Mutating a nanobody against nicotinate nucleotide adenylyltransferase

The target is nicotinate (nicotinamide) nucleotide adenylyltransferase from Succinimonas: MIKLGILGGTFDPFHLGHLLILRESMKALSLDRAVVEPNFIPYYREQPVLSGDERLEICRLSVAGMPGVSVSDREVRRGVYTPTYSLLREIRAAEPDTAPVFIIGMDSFLYLHKWQNGPGIPEAGNLAVLKRPGYILKPETLPPELRAIYEKYRAPDNRVTAHSGQIFFLDTPETDISATRIRNLLRRGDLAEAGKYLAPAALPRIDEILKQRLTRSDSGE

The starting nanobody, numbered sequentially along its chain: QVQLQESGGGLVQAGGSLRLSCAASGSTSNIFFMGWYRQAPGKEREQVAGIYKNGATNYADSVKGRFTISRDNDTVYLQMNSLKPEDTAVYYCAAQALINEEFFNPITYWGQGTQVTVSS

The two are predicted to dock like this:
Amino acid sequence: MIKLGILGGTFDPFHLGHLLILRESMKALSLDRAVVEPNFIPYYREQPVLSGDERLEICRLSVAGMPGVSVSDREVRRGVYTPTYSLLREIRAAEPDTAPVFIIGMDSFLYLHKWQNGPGIPEAGNLAVLKRPGYILKPETLPPELRAIYEKYRAPDNRVTAHSGQIFFLDTPETDISATRIRNLLRRGDLAEAGKYLAPAALPRIDEILKQRLTRSDSGE
Amino acid sequence: QVQLQESGGGLVQAGGSLRLSCAASGSTSNIFFMGWYRQAPGKEREQVAGIYKNGATNYADSVKGRFTISRDNDTVYLQMNSLKPEDTAVYYCAAQALINEEFFNPITYWGQGTQVTVSS
């Protein structure tokens, strides 16, 4: 059974906090592989600063030195958002010997019952829930449907032993790196400060993107 | 949290009309989509119509030309004309919102439903 971590996100941009999450989750669950899954953002939503292709490229550069980590282009290539339930089913159908573990924050877990097909997600795959500042799990305060999911699927330890049905609550380091703060630094052209939070391998491409935007702003604004 | 309150269901003869409404309250600023779903006895819930914050709409093929969705702030309406017995179902309002901007993962809030019955 191959244990596959999945980290979804907008990644606008991917940053060192995401690298830490991947590394620590793979260690805590003894994962064999991980995949970074950049979202497609539909036209009716506020669009990311970076294009789909730019986000893919920066993700690939950022994880290039991590054995067993890849980047999926399926959402960007298809031009549609893939709900987590559908993604897990797709992976299990394509890779029958793979046990997927979808990695989320506590803030997202607290709404799991409201995700598309949310109550069905633990039967489609496994979940890993990371600590987030300001979000404390108190089982007695959960909405009834979410509490039922928690009680049914909470794993007693960090051993991935099934293709689905396990929710792991990991005690991994928290990070205060924020894509919003990084975007603000990049908008100001402050690559020196933003670069402290970004993978070194991605910095030349990010610098190139910034130069292209400054050239476009000077010529078209 | 978001709460949804449906109204306007009822009994109507085939060929008649009904207008459903759904008011959203609570933390509504992150809602980007509101819509109507229906579920007949013994069948799966299906989307009927939806409207996005930018005004784009979509409809199930079975209701195109008969149903119209519209929005006024945090309230959506479904005008149902030329009703047929096969439109009989519990109609649910739904709203989709984001938890945060860093992970595009829409969550769905549901109303309690309103019965629509179309007699032949």
């Amino acid at each position: 059974m191959i244990k596959l971590g999945i980290l979804g996100g907008t990644f606008d941009p991917f940053h060192l906090g995401h690298l830490l999450i991947l590394r620590e989750s793979m260690k805590a669950l003894s994962l064999d592989r991980a995949v970074v899954e950049p979202n497609f953002i539909p036209y009716y939503r506020e669009q990311p600063v970076l294009s789909g292709d730019e986000r893919l490229e920066i993700c690939r550069l950022s994880v290039a030195g991590m054995p067993g980590v890849s980047v999926s282009d399926r959402e960007v290539r298809r031009g549609v958002y893939t709900p987590t339930y559908s993604l897990l089913r797709e992976i299990r159908a394509a890779e029958p010997d793979t046990a997927p573990v979808f990695i989320i924050g506590m803030d997202s877990f607290l709404y799991l019952h409201k995700w598309q097909n949310g109550p069905g997600i633990p039967e489609a795959g496994n979940l890993a829930v990371l600590k987030r500042p300001g979000y404390i799990l108190k089982p007695e305060t959960l909405p009834p449907e979410l509490r039922a999911i928690y009680e049914k699927y909470r794993a007693p330890d960090n051993r991935v032993t099934a293709h689905s049905g396990q929710i792991f609550f990991l005690d991994t380091p928290e990070t205060d790196i924020s894509a919003t703060r990084i975007r603000n630094l990049l908008r100001r052209g402050d690559l020196a400060e933003a670069g402290k939070y970004l993978a070194p391998a991605a910095l030349p491409r990010i610098d190139e993107i910034l130069k292209q935007r400054l050239t476009r702003s000077d010529s078209g604004e | 949290q978001v709460q949804l309150q449906e109204s306007g269901g009822g009994l109507v003869q085939a060929g008649g009309s009904l207008r459903l409404s759904c008011a959203a309250s609570g933390s509504t600023s992150n809602i980007f989509f509101m819509g109507w779903y229906r579920q007949a006895p013994g069948k799966e819930r299906e989307q009927v119509a939806g409207i996005y914050k930018n005004g784009a709409t979509n409809y199930a093929d079975s209701v195109k030309g008969r149903f119209t969705i519209s929005r006024d702030n945090d309230t959506v309406y479904l005008q149902m004309n030329s009703l047929k017995p096969e439109d009989t179902a519990v109609y649910y309002c739904a709203a989709q919102a984001l938890i945060n901007e860093e992970f595009f993962n829409p969550i769905t809030y549901w109303g309690q439903g309103t019965q629509v019955t179309v007699s032949s």

All structures here are computed, so every effect on binding is a prediction rather than a measurement.

1. What happens when F104I and P106D enter CDR3 together? The modelled interaction stays about as strong. Phe104 rests against the target's Asn39, Pro42 and Tyr81; the smaller Ile104 keeps Asn39 but turns to Gly8, Gly9 and Phe102. Pro106 packs against the target's Tyr81, whereas Asp106 hydrogen-bonds to both Tyr81 and Thr84. Gains and losses may cancel, and the starting design remains the reference.

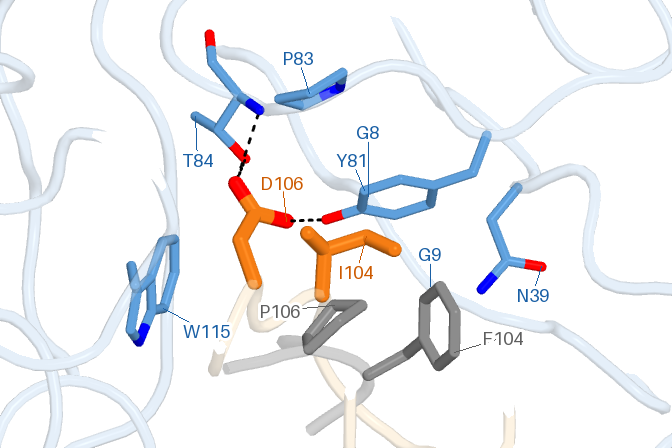
F104I and P106D near the target's Gly8, Asn39, Tyr81 and Thr84, with the old binder laid onto the new pose, old side chains gray, new ones orange and target residues blue. In every panel, a dashed line is a polar contact in that particular model; the description keeps to bonds found in a majority of the models.

2. How does the nanobody respond to N54S in CDR2 with N100F and P106L in CDR3? Its modelled interaction becomes much weaker, and no reliable pose emerges. In the reference, Asn54 touches the target's Tyr44, Asn100 hydrogen-bonds to its Asp107, and Pro106 meets its Tyr81. A phenylalanine side chain cannot make that hydrogen bond, but any of the three mutations could be responsible. None is kept.

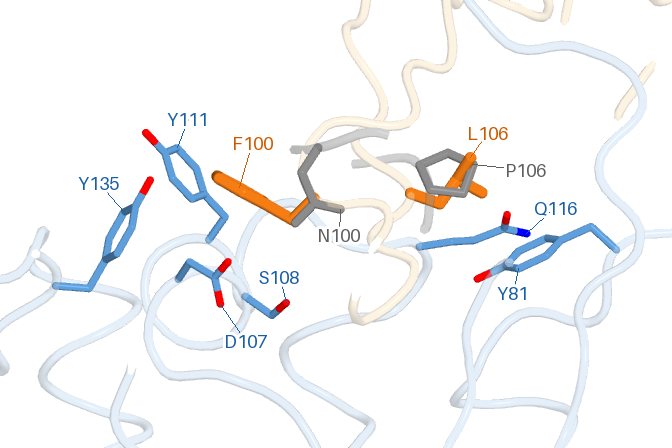
P106L and N100F, with the target's Tyr81, Asp107, Ser108 and Tyr111.

3. What does Y52D do on its own in CDR2? It weakens the modelled interaction. Tyr52 lies against the target's Tyr44, and the mutant cannot be placed with confidence. A short, charged aspartate is probably a poor substitute for a broad ring beside another aromatic residue, so Tyr52 stays.

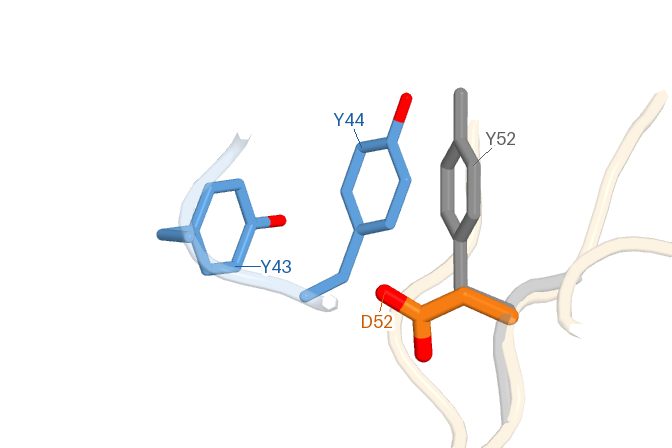
Y52D beside the target's Tyr43 and Tyr44, with the mutant laid onto the earlier design's pose.

4. And T108W, near the end of CDR3? The modelled interaction gets much stronger. Thr108 makes a backbone-to-backbone hydrogen bond with the target's Lys114. Trp108 preserves it, and also hydrogen-bonds to and packs against the target's Gln116. The large indole offers both a flat surface and a hydrogen-bond donor, which plausibly lets it engage a neighbour that threonine misses. This mutant becomes the reference.

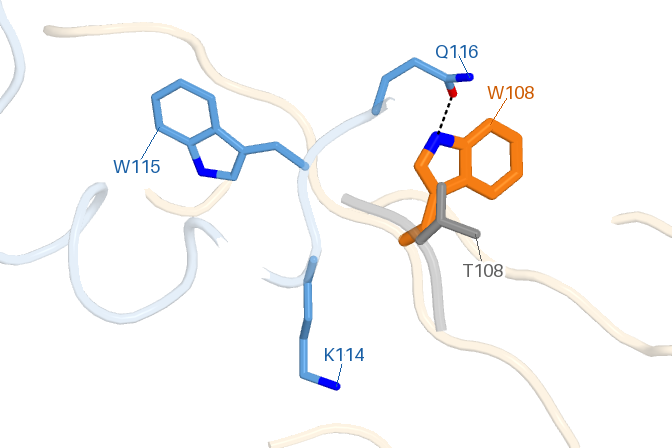
T108W with the target's Lys114, Trp115 and Gln116.

5. What comes of combining I99L, E101D and N105E in CDR3? A stronger modelled interaction. Leu99 keeps isoleucine's contact with the target's Tyr111 but leaves Asp107. Glu101 has salt bridges to the target's Arg45 and Arg183 and a backbone hydrogen bond to Thr10; the shorter Asp101 retains only Arg183 and adds a hydrogen bond to Thr180. Asn105 simply rests on the target's Trp115, while Glu105 also hydrogen-bonds to Tyr81 and to the side chain and backbone of Thr84. Carboxylates suit such hydroxyl and backbone donors, though no single mutation can take the credit. All three pass into the new reference.

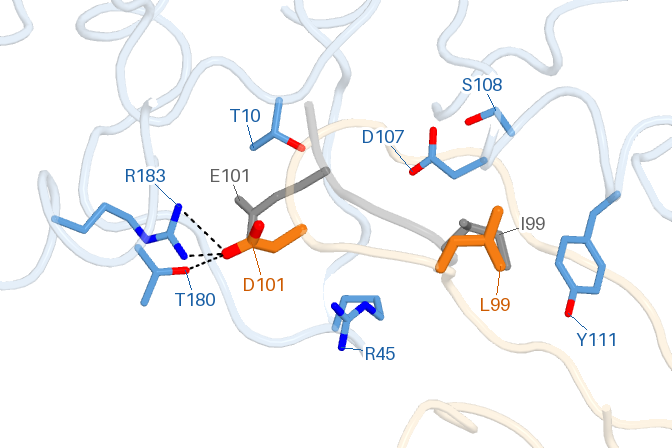
E101D and I99L, with the target's Arg45, Tyr111, Thr180 and Arg183.

6. Where do L98T and F103Q, both in CDR3, take the design? The modelled interaction grows stronger than the reference's. Leu98 leans on the target's Arg45, which Thr98 only grazes. Phe103 packs against the target's Gly8, Gly9, Phe102 and Trp115; Gln103 keeps only Trp115 but hydrogen-bonds to Ser108. The binder's Leu99 and Asn100 now engage that serine too. A small polar network may be worth more here than the lost packing, although the two mutations are not separated. This is now the reference.

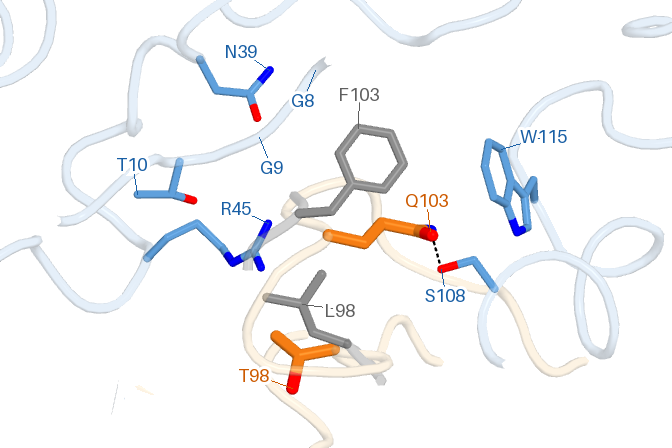
F103Q and L98T, with the target's Gly8, Gly9, Arg45, Ser108 and Trp115.

7. What is the effect of Y52M in CDR2 together with L99W and W108R in CDR3? The modelled interaction is far weaker, with no dependable pose. The reference has Tyr52 against the target's Tyr44, Leu99 against Ser108 and Tyr111, and Trp108 bonded to Lys114 and Gln116. Two aromatic side chains disappear, and tryptophan may crowd the space leucine occupies. The causes cannot be untangled, and the reference stands.

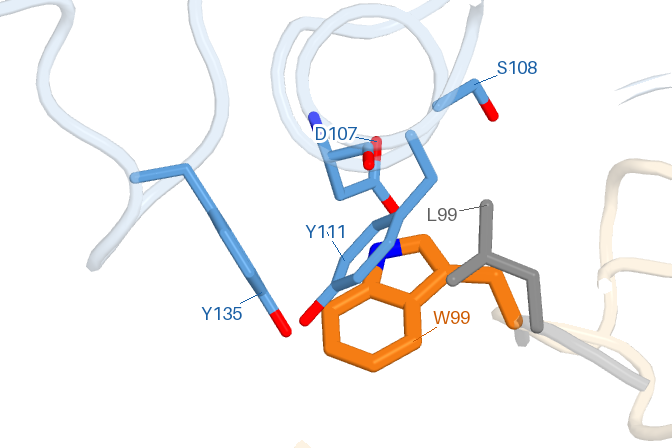
L99W among the target's Asp107, Ser108, Tyr111 and Tyr135.

8. How does the single CDR3 mutation Q103M fare? The modelled interaction weakens. Gln103 hydrogen-bonds to the target's Ser108 and touches Trp115, while Met103 merely rests against the serine. The binder's Leu99 and Asn100 also lose their contacts with that serine. Methionine is similar in length but lacks the amide, suggesting that polarity matters here. Gln103 is retained.

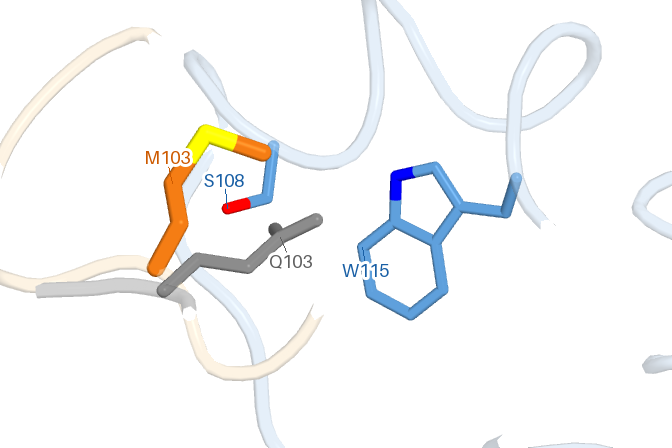
Q103M with the target's Ser108 and Trp115.

9. What if CDR3 takes F104S, P106E and I107V at once? The modelled interaction comes out weaker. Phe104 spreads across the target's Asn39, Ile41, Pro42, Arg45 and Tyr81; Ser104 hydrogen-bonds to Asn39 but gives up most of that packing. Pro106 hardly touches the target, whereas Glu106 forms a salt bridge with its Arg45 and hydrogen bonds with Tyr44 and Tyr81. Val107 trades isoleucine's contact with the target's Tyr111 for Trp115. Lost packing may contribute, but the mutations are mixed together, and none is adopted.

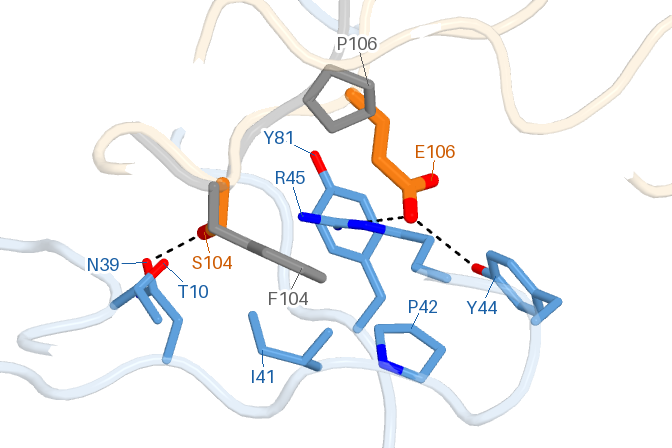
F104S and P106E, with the target's Asn39, Ile41, Pro42, Tyr44, Arg45 and Tyr81.

10. What follows from D101T alone, in CDR3? The mutant has a weaker modelled interaction. Asp101 hydrogen-bonds to the side chain and backbone of the target's Thr180, while Thr101 lies against Asp107 instead. The pose shifts, and the binder's Tyr52 and Asn54 leave the target's Tyr44. The carboxylate appears to help hold the nanobody in position, and it stays.

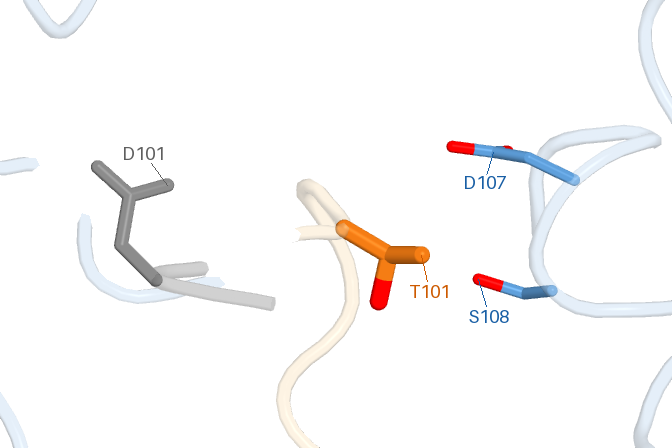
D101T near the target's Asp107 and Ser108, with the old binder laid onto the new pose.

11. How do the CDR3 mutations D101Y, F104Y and W108G play out? They make the modelled interaction much weaker. Tyr101 abandons the target's Thr180 for Thr10 and Asp12. Tyr104 keeps phenylalanine's packing partners and hydrogen-bonds to the target's Arg45. Gly108 retains the backbone bond to the target's Lys114 but loses Gln116. The earlier single mutants make positions 101 and 108 the likelier causes, without proving it. The reference is unchanged.

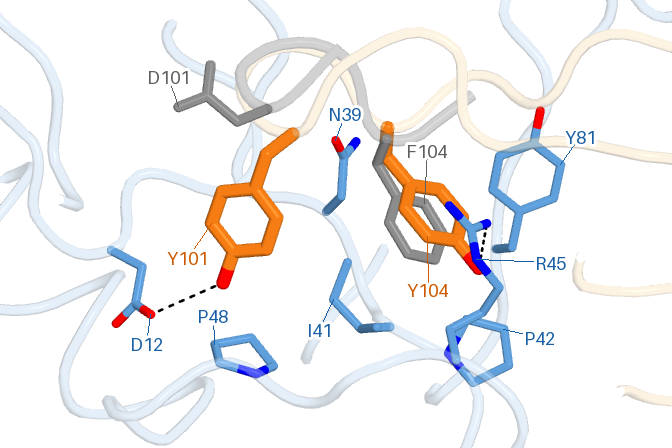
F104Y and D101Y, with the target's Asp12, Asn39, Pro42, Arg45 and Tyr81.

12. What about pairing A56I in CDR2 with P106E in CDR3? The pair leaves the modelled interaction weaker. Ile56 touches the target's Tyr43, just as alanine does, and Glu106 again reaches Tyr44, Arg45 and Tyr81. Meanwhile, the binder's Gln103 loses the target's Ser108 and Trp115, which may offset those additions. Neither mutation is carried forward.

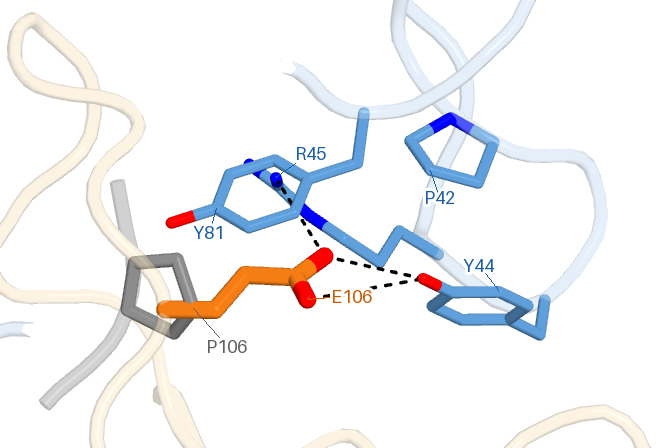
P106E with the target's Pro42, Tyr44, Arg45 and Tyr81.

13. And when P106E is joined by Q103M in the same loop? The modelled interaction weakens sharply. Glu106 makes its salt bridge to the target's Arg45, and Met103 packs against Ser108 and Trp115, but neither Met103 nor the binder's Asn100 hydrogen-bonds to that serine. The drop exceeds that of Q103M alone, suggesting that the glutamate adds a cost. The reference holds.

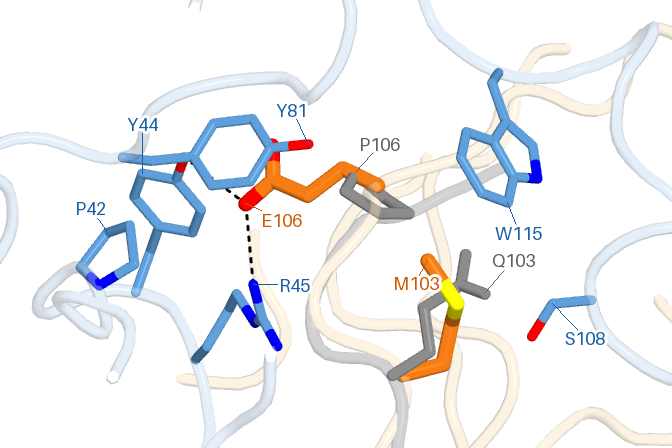
P106E and Q103M, with the target's Tyr44, Arg45, Tyr81, Ser108 and Trp115.

14. What does P106E do by itself? The modelled interaction gets weaker. Replacing proline's glancing contacts with a salt bridge to the target's Arg45 and hydrogen bonds to Tyr44 and Tyr81 looks favorable, so these contacts do not explain the result. Elsewhere, the binder's Ala56, Asn100 and Gln103 lose the target's Tyr43, Ser108 and Trp115, respectively. Glutamate may pull the loop out of its preferred arrangement, and Pro106 stays.

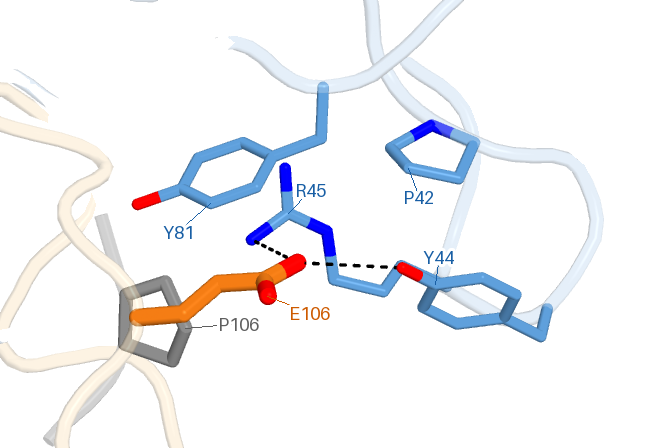
P106E beside the target's Pro42, Tyr44, Arg45 and Tyr81.

The best design is mutant 6, carrying L98T, I99L, E101D, F103Q, N105E and T108W, with a confidently predicted pose and a modelled interaction much stronger than at the start: QVQLQESGGGLVQAGGSLRLSCAASGSTSNIFFMGWYRQAPGKEREQVAGIYKNGATNYADSVKGRFTISRDNDTVYLQMNSLKPEDTAVYYCAAQATLNDEQFEPIWYWGQGTQVTVSS

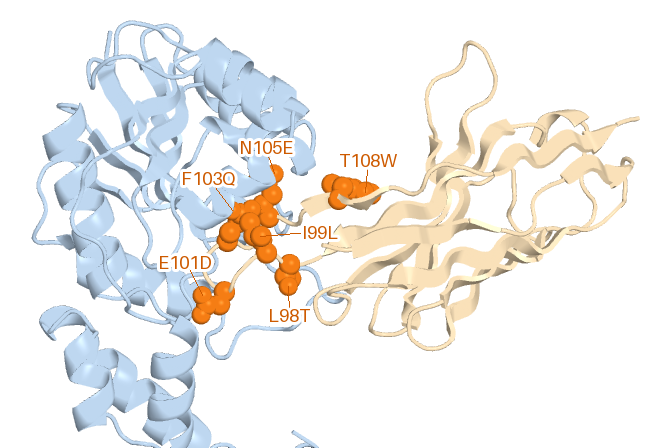
The whole final complex, with the target pale blue, the binder pale orange and the side chains that differ from the start as orange spheres.

What does this target want from a binder? The predictions favor an interface carried by CDR3, with Tyr52 of CDR2 supplying an aromatic ring against the target's Tyr44. Single mutants support tryptophan at binder position 108 for the target's Gln116, aspartate at 101 for Thr180, glutamine at 103 for Ser108, and proline over glutamate at 106. With less direct evidence, the models favor an amide at 100 for the target's Asp107 and Ser108, glutamate at 105 for Tyr81 and Thr84, hydrophobic bulk at 104 near Asn39 and Pro42, and aliphatic side chains at 99 and 107 against Tyr111. They argue against removing the rings at 52 and 108, giving up the polar bonds at 101 and 103, or adding a salt bridge at the expense of contacts the loop already makes.